The starting design is a nanobody that rests against a 4Fe-4S ferredoxin-type domain-containing protein from a Marinimicrobia bacterium, using all three CDR loops and part of its framework. All structures and binding effects here are computed predictions, and they may be mistaken.

Target: MKKNAEITINEEWCKSCEICVAFCPKKVYEMGRFYPKIVRPEDCTACMLCEKLCPDFAITVTVPDKIEKSQ

Starting nanobody: QVQLQESGGGLVQPGGSLRLSCAASGRTLNVLLDSWFRQAPGKEREFVAVASRRLGKPFYADSVQGRFTVSRDDAKNTVYLQMNSLKPEDTAVYYCAILQRLSPHRYKFYWGQGTQVTVSA

Predicted complex (target, then binder):
Amino acid sequence: MKKNAEITINEEWCKSCEICVAFCPKKVYEMGRFYPKIVRPEDCTACMLCEKLCPDFAITVTVPDKIEKSQ
Amino acid sequence: QVQLQESGGGLVQPGGSLRLSCAASGRTLNVLLDSWFRQAPGKEREFVAVASRRLGKPFYADSVQGRFTVSRDDAKNTVYLQMNSLKPEDTAVYYCAILQRLSPHRYKFYWGQGTQVTVSA
Repeated sequence: MKKNAEITINEEWCKSCEICVAFCPKKVYEMGRFYPKIVRPEDCTACMLCEKLCPDFAITVTVPDKIEKSQ
Repeated sequence: QVQLQESGGGLVQPGGSLRLSCAASGRTLNVLLDSWFRQAPGKEREFVAVASRRLGKPFYADSVQGRFTVSRDDAKNTVYLQMNSLKPEDTAVYYCAILQRLSPHRYKFYWGQGTQVTVSA
């Protein structure tokens, strides 16, 4: 069952490591020329793995009815 | 360059255990992630476990959480996957993969050849 997750990619920070493409269990991303393209946003389950693993902090996943607050 | 070799796969009964090893050789500096993936026949490759050097704790796919443990031996450049309470659904070719930072702007994933794990009564 999918959520209405919103995915933001910071193109300036992304260093093309491809982690989000490789580790996403729903194949939400495909790699573009310099940063990932969001090709299946409707399949995102908001598992947050891509956000947690990104070494350059270039990807953020939020669920509209649940907002994570930075500490 | 880095070369990865998995070992430890085999045939095991449901409820059994296996320990997979992934030995890395070559230029292995600046590894950021050590991970395991698997691919069953007719299915897409899926994430199983990852150990991040930055985060200090491993992450697991929901389907293996509590049953599988990833660890590493830095002296041997080897990562392990301890698989307990195995189920027929765990049957797959298991691949290790590492992410290496080659420069501030470049990363490289390296993949092993895979080792077969079969869980069958």

Numbering runs sequentially along each chain, with no antibody scheme. The binder's L33, S35, F37, F47, V50 and F109 gather around the target's helical F23. CDR2 meets another target helix at L49, K52 and L53, while CDR3 reaches the target's I19 and loop residues K15, C17, P55 and D56. Binder framework residues E44 and R45 touch target K27. Each mutant is compared with the parent sequence, the best design up to that point.

## Mutant 1

What does L33V/R54K do in CDR1 and CDR2?

Prediction: Affinity stays about level, so the parent sequence is kept. The smaller valine still contacts target I19 and F23. Lysine lies against target L53, giving up arginine's contact with F57 and its hydrogen bonds to the K52 and C54 backbone. Binder F47 also loses target L49. Those bonds appear dispensable, although the substitutions could offset each other.

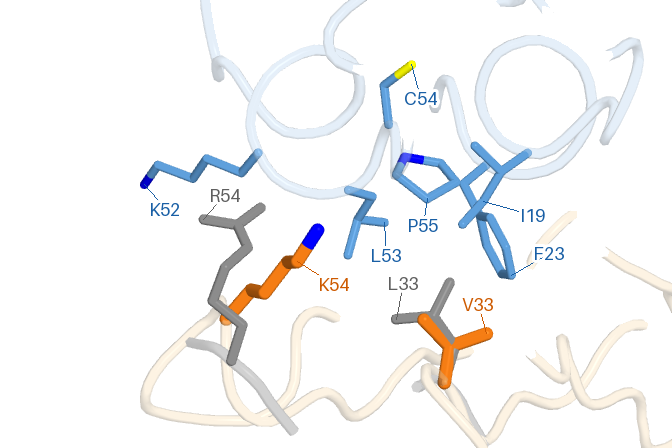
L33V/R54K near target I19, F23, K52, L53 and C54, with the old binder laid onto the new pose; old side chains are gray, new ones orange and target residues blue. The close-ups each come from a single predicted structure, whose polar contacts are dashed; the description keeps to bonds found in a majority of the models.

## Mutant 2

How does L55I fare in CDR2?

Prediction: There is no real change in predicted affinity, and leucine stays. Both isomers rest against target K52. Lysine has a long hydrocarbon stem, which presumably accommodates either branching pattern.

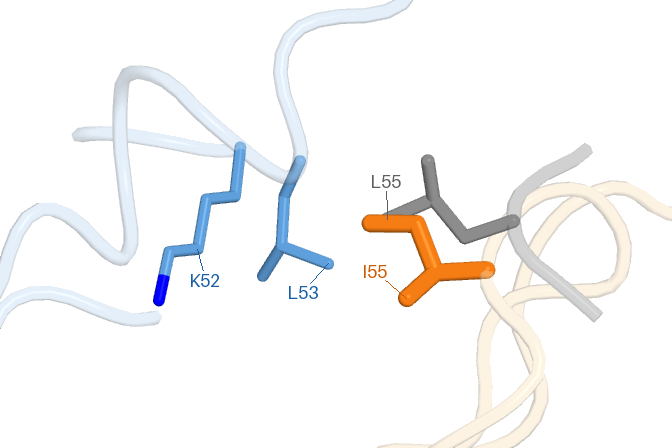
L55I beside target K52 and L53.

## Mutant 3

What follows from S35F in CDR1?

Prediction: Affinity falls, and the substitution is dropped. The small serine sits against target F23, which other binder side chains already surround. A second ring may not fit there, but the mutant has no reliable pose to confirm this.

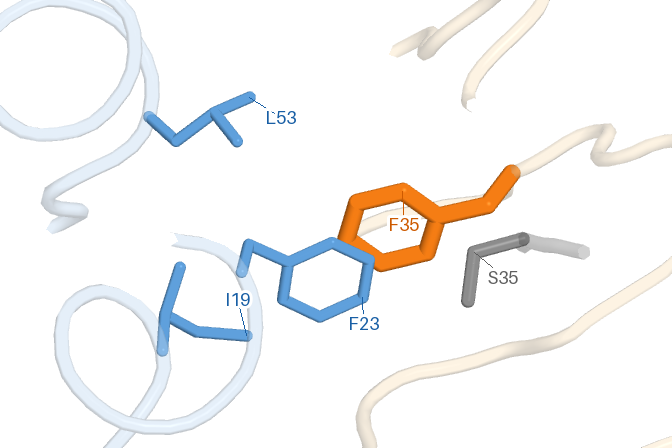
S35F with target I19, F23 and L53.

## Mutant 4

What is the effect of V50M in CDR2?

Prediction: The predicted affinity falls, so valine remains. It touches both F23 and L53, bridging the target's helices. Methionine is also hydrophobic, which suggests that its length or shape is the trouble, though this mutant cannot be placed with confidence.

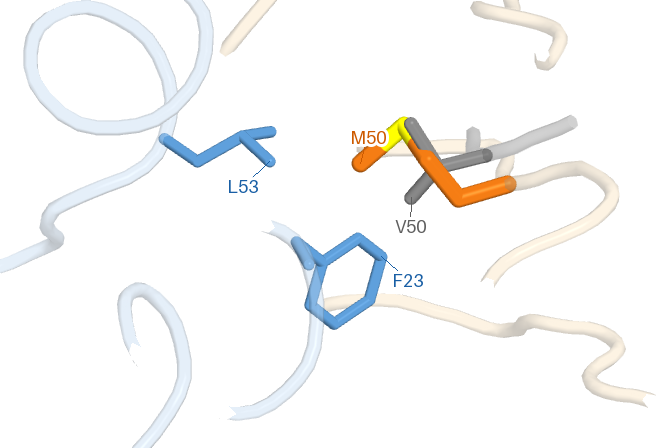
V50M near target F23 and L53.

## Mutant 5

What happens with V50F/H105D, in CDR2 and CDR3?

Prediction: Affinity falls, and neither substitution is kept. A ring replaces the valine against target F23 and L53, and an acid replaces the histidine against target K15. The pose is uncertain. Crowding at binder position 50 would agree with the methionine result, but the aspartate may share the blame.

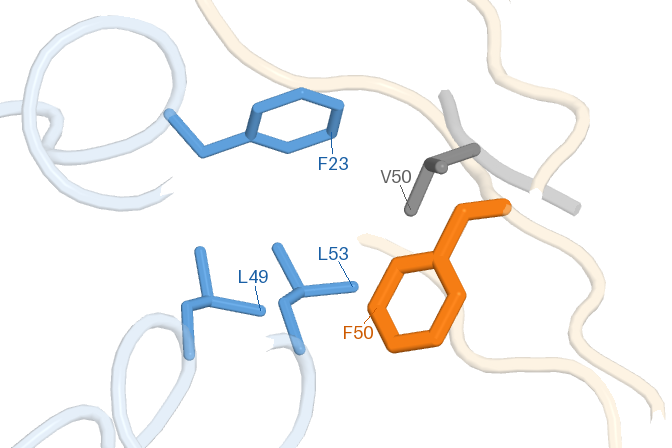
V50F among target F23, L49 and L53.

## Mutant 6

How does L33M/L55D compare, in CDR1 and CDR2?

Prediction: Relative to the parent sequence, which stays, predicted affinity falls. Binder L33 contacts target I19 and F23, and binder L55 contacts target K52. Aspartate could in principle pair with that lysine, but it removes a hydrophobic surface, while methionine alters the shape beside F23. No dependable pose emerges, and the effects cannot be separated.

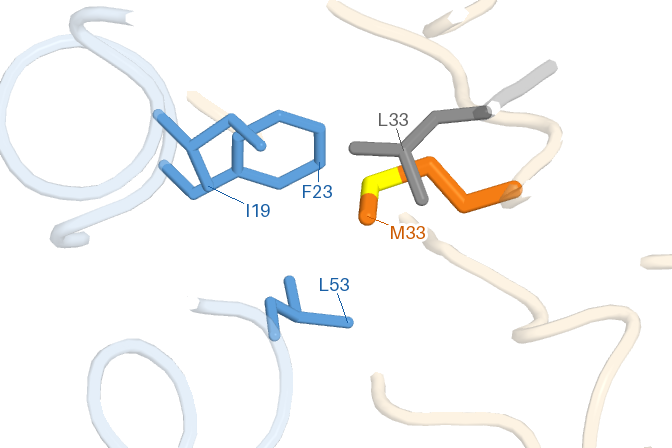
L33M near target I19, F23 and L53.

## Mutant 7

What does V50R/F59H do in CDR2?

Prediction: Affinity falls sharply, and the pair is discarded. In the parent sequence, V50 meets target F23 and L53, and F59 meets target L49 and K52. A charge and a more polar ring probably suit this largely hydrophobic surface poorly. The mutant's placement is unresolved, and neither substitution is tested alone.

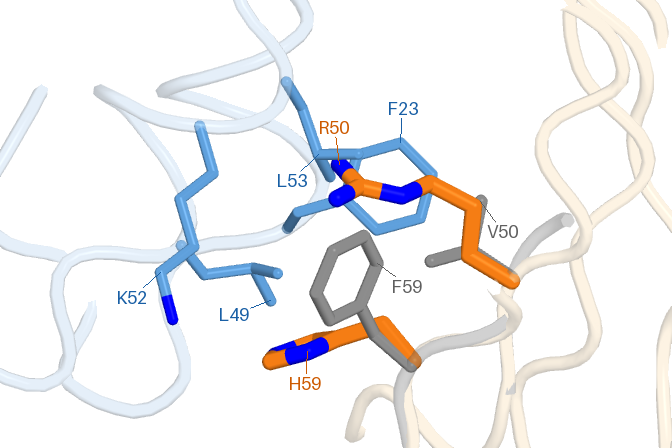
V50R/F59H laid onto the earlier design's pose, with target F23, L49, K52 and L53.

## Mutant 8

What comes of Y107I/F109W in CDR3?

Prediction: The modelled affinity holds roughly steady, and the parent sequence stands. Isoleucine retains tyrosine's contacts with target K15 and C17, but loses P55 and the hydrogen bond to D56. Tryptophan keeps target I19 and F23, and its ring NH allows a new hydrogen bond to the C17 backbone. Elsewhere, binder L32 gains target P55 and binder F47 loses target L49. Gains and losses may cancel.

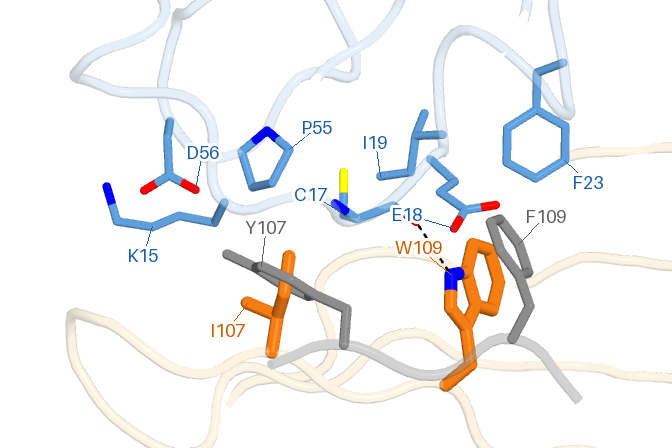
Y107I/F109W with target K15, C17, I19, F23, P55 and D56.

## Mutant 9

How does R54Y fare in CDR2?

Prediction: Affinity is essentially unchanged, so arginine stays. Tyrosine trades arginine's contacts with target K52, C54 and F57 for a hydrogen bond to the L53 backbone and packing against L53 and P55. Together with the lysine mutant, this suggests that several long side chains can find a footing here.

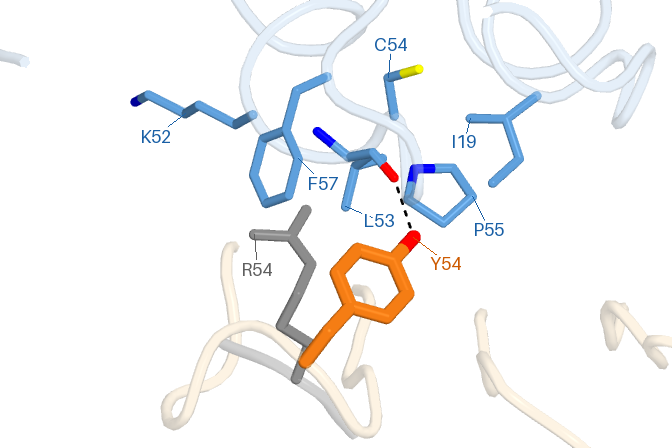
R54Y near target K52, L53, C54, P55 and F57.

## Mutant 10

What is the effect of P58T in CDR2?

Prediction: Affinity rises, and this mutant becomes the parent sequence. Neither proline nor threonine touches the target consistently, although binder F109 gains a contact with target E18. Removing proline's backbone constraint might let the binder settle differently, but the contacts do not explain the gain.

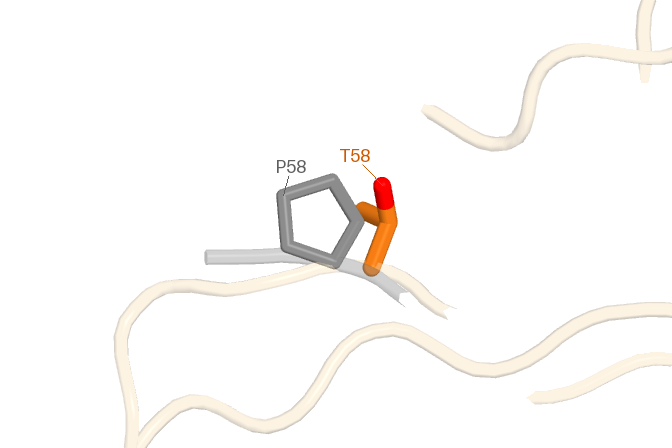
P58T, with no target residue close enough to be drawn.

## Mutant 11

What does Y107F do in CDR3?

Prediction: The predicted affinity rises, and F107 is carried forward with T58. The ring still lies against target K15, C17 and P55, but without the hydroxyl it no longer contacts or hydrogen-bonds to D56. Binder R101 now forms a salt bridge with that aspartate, while binder F109 loses target E18 and I19. Removing the hydroxyl plausibly frees D56 for a charged partner.

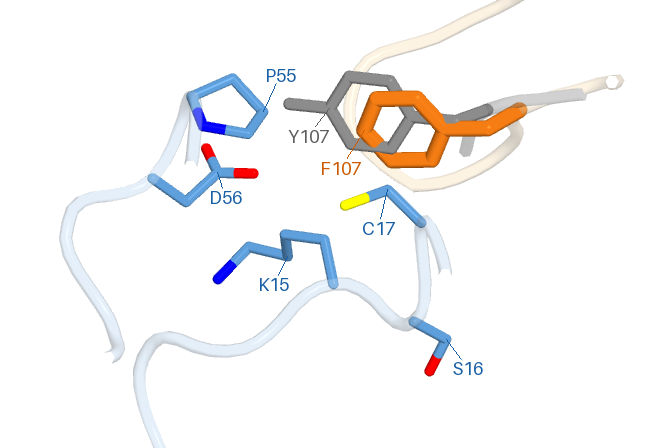
Y107F beside target K15, C17, P55 and D56.

## Mutant 12

What follows from R101Y in CDR3?

Prediction: Affinity falls steeply, so arginine is retained. The salt bridge to target D56 disappears, and tyrosine finds no lasting contact. Binder L32 and F107 also lose their contacts with target P55. The charge pair thus seems to hold neighbouring packing in place as well.

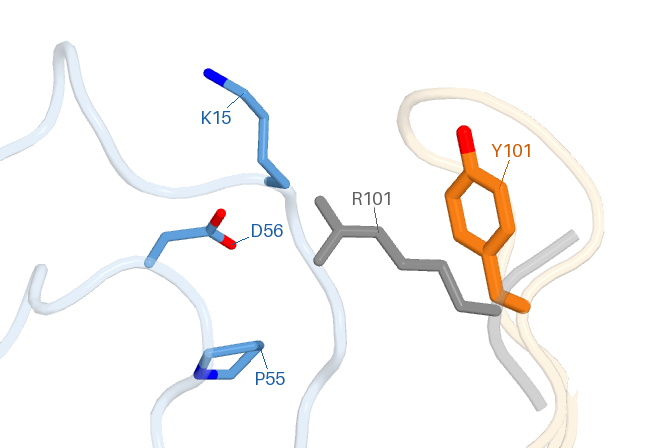
R101Y near target K15, P55 and D56.

## Mutant 13

How does R101H/H105D compare in CDR3?

Prediction: Here the predicted affinity falls a long way, and both substitutions are dropped. Histidine, shorter than arginine and mostly neutral, fails to keep the bridge to target D56. Aspartate only grazes target K15 despite their opposite charges. Binder L32 loses target P55, though binder F109 regains target I19. Given R101Y, the broken bridge could be explanation enough, so the cost of H105D is unknown.

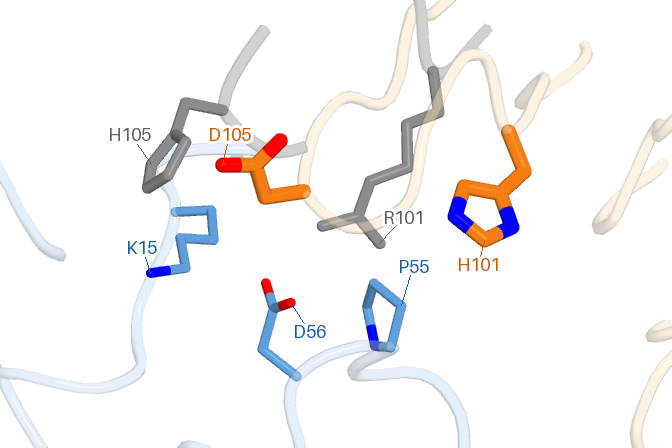
R101H/H105D with target K15, P55 and D56.

## Mutant 14

What happens with S35T/F107Q, in CDR1 and CDR3?

Prediction: Affinity falls heavily, and the parent sequence is unchanged. Threonine adds a methyl group where serine meets target F23, and polar glutamine replaces the ring against target K15, C17 and P55. Crowding, lost hydrophobic packing or both could be responsible, and the pose is too uncertain to tell.

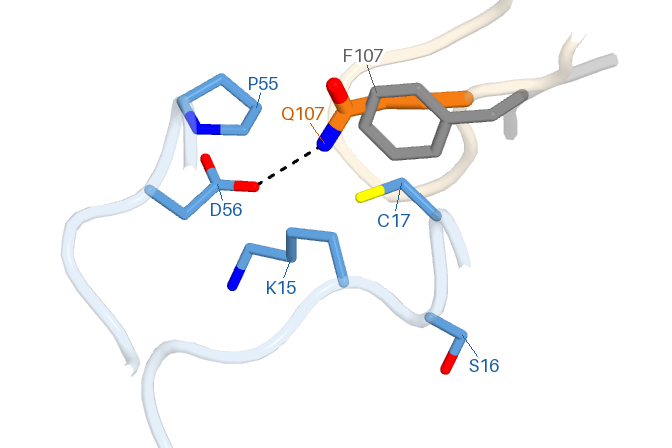
F107Q near target K15, C17, P55 and D56.

## Mutant 15

What comes of L33S in CDR1?

Prediction: A large fall in predicted affinity keeps leucine in place. Serine loses target I19 and only brushes F23. A new hydrogen bond from binder R54 to the target's L53 backbone does not make up for it. Since the valine mutant kept both contacts, this position appears to need some hydrophobic bulk.

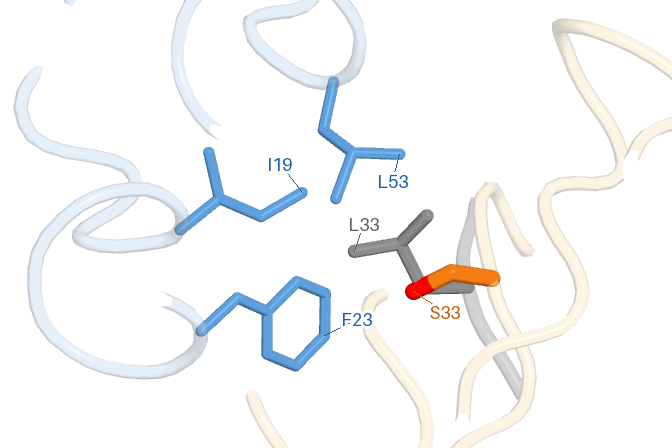
L33S with target I19, F23 and L53.

## Mutant 16

What does K57E/L99V do in CDR2 and CDR3?

Prediction: Affinity rises, and both substitutions join the parent sequence. Binder position 57 has no stable target contact with either charge. Valine keeps leucine's contact with target I19 and adds F23. Binder L33 gains target L53, and binder F109 leaves F23 for E18 and I19. The shorter side chain may permit snugger packing, but the charge reversal could also contribute.

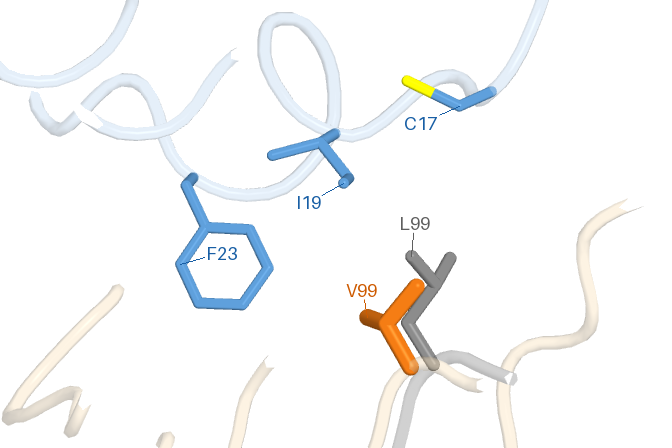
L99V beside target C17, I19 and F23.

## Mutant 17

How does P104F fare in CDR3?

Prediction: The expected affinity hardly moves, and proline stays. Phenylalanine lies against target K15, which proline only skims, but binder L33 loses target L53. Extra contact with a flexible lysine may be worth little, or may be offset by that loss.

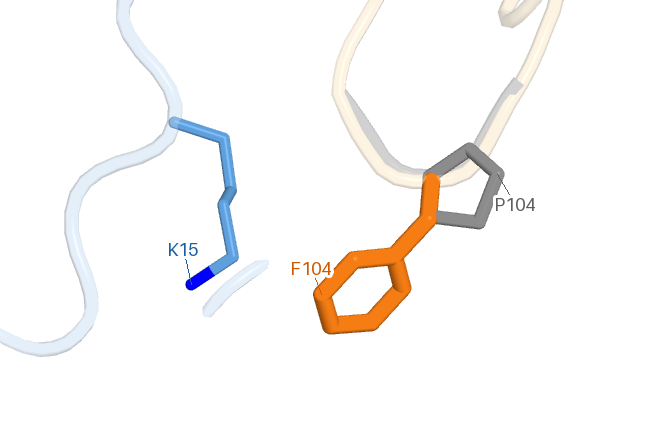
P104F next to target K15.

## Mutant 18

What is the effect of S35M in CDR1?

Prediction: Affinity falls markedly, and serine is kept. Methionine does not maintain serine's contact with target F23, and binder V99 loses that ring too. Binder E44 and R45 both lose target K27, including R45's backbone hydrogen bond. Added bulk seems to displace the binder, consistent with the phenylalanine and threonine mutants.

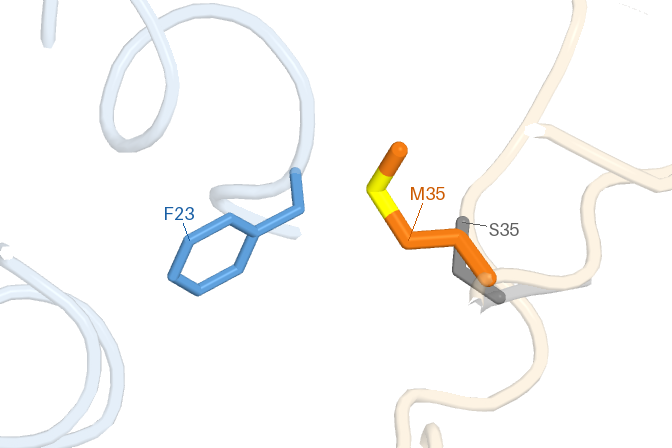
S35M near target F23.

## What this target wants

The best design overall is mutant 16, which carries K57E/P58T/L99V/Y107F. Its predicted affinity is far above that of the start, and its interface is modelled with confidence.

Final nanobody: QVQLQESGGGLVQPGGSLRLSCAASGRTLNVLLDSWFRQAPGKEREFVAVASRRLGETFYADSVQGRFTVSRDDAKNTVYLQMNSLKPEDTAVYYCAIVQRLSPHRFKFYWGQGTQVTVSA

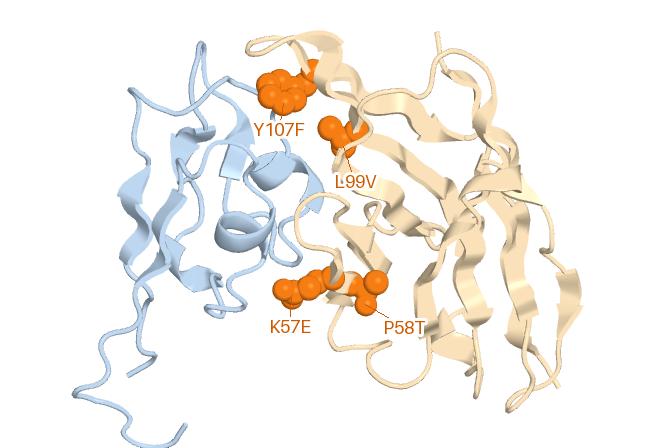
The final complex, with the target pale blue, the binder pale orange and side chains that differ from the start as orange spheres.

The predictions favor a close-fitting, mostly hydrophobic cradle around target I19, F23 and L53. In the binder, that means leucine or perhaps valine at 33, a small serine at 35 and a compact valine at 50. Valine at 99 also fits, though it is tested only with K57E. Binder F37, F47, F59 and F109 supply the surrounding aromatic contacts, without being tested individually.

At the target's loops, the predictions favor binder R101 paired with target D56, and phenylalanine at binder position 107 against target K15, C17 and P55. They also prefer threonine to proline at binder position 58, for reasons that remain unclear. Binder positions 54 and 104 appear tolerant, and 55 accepts leucine or isoleucine.

The changes to avoid, by these predictions, are enlarging binder positions 35 or 50, making 33 small and polar, and giving up the arginine at 101.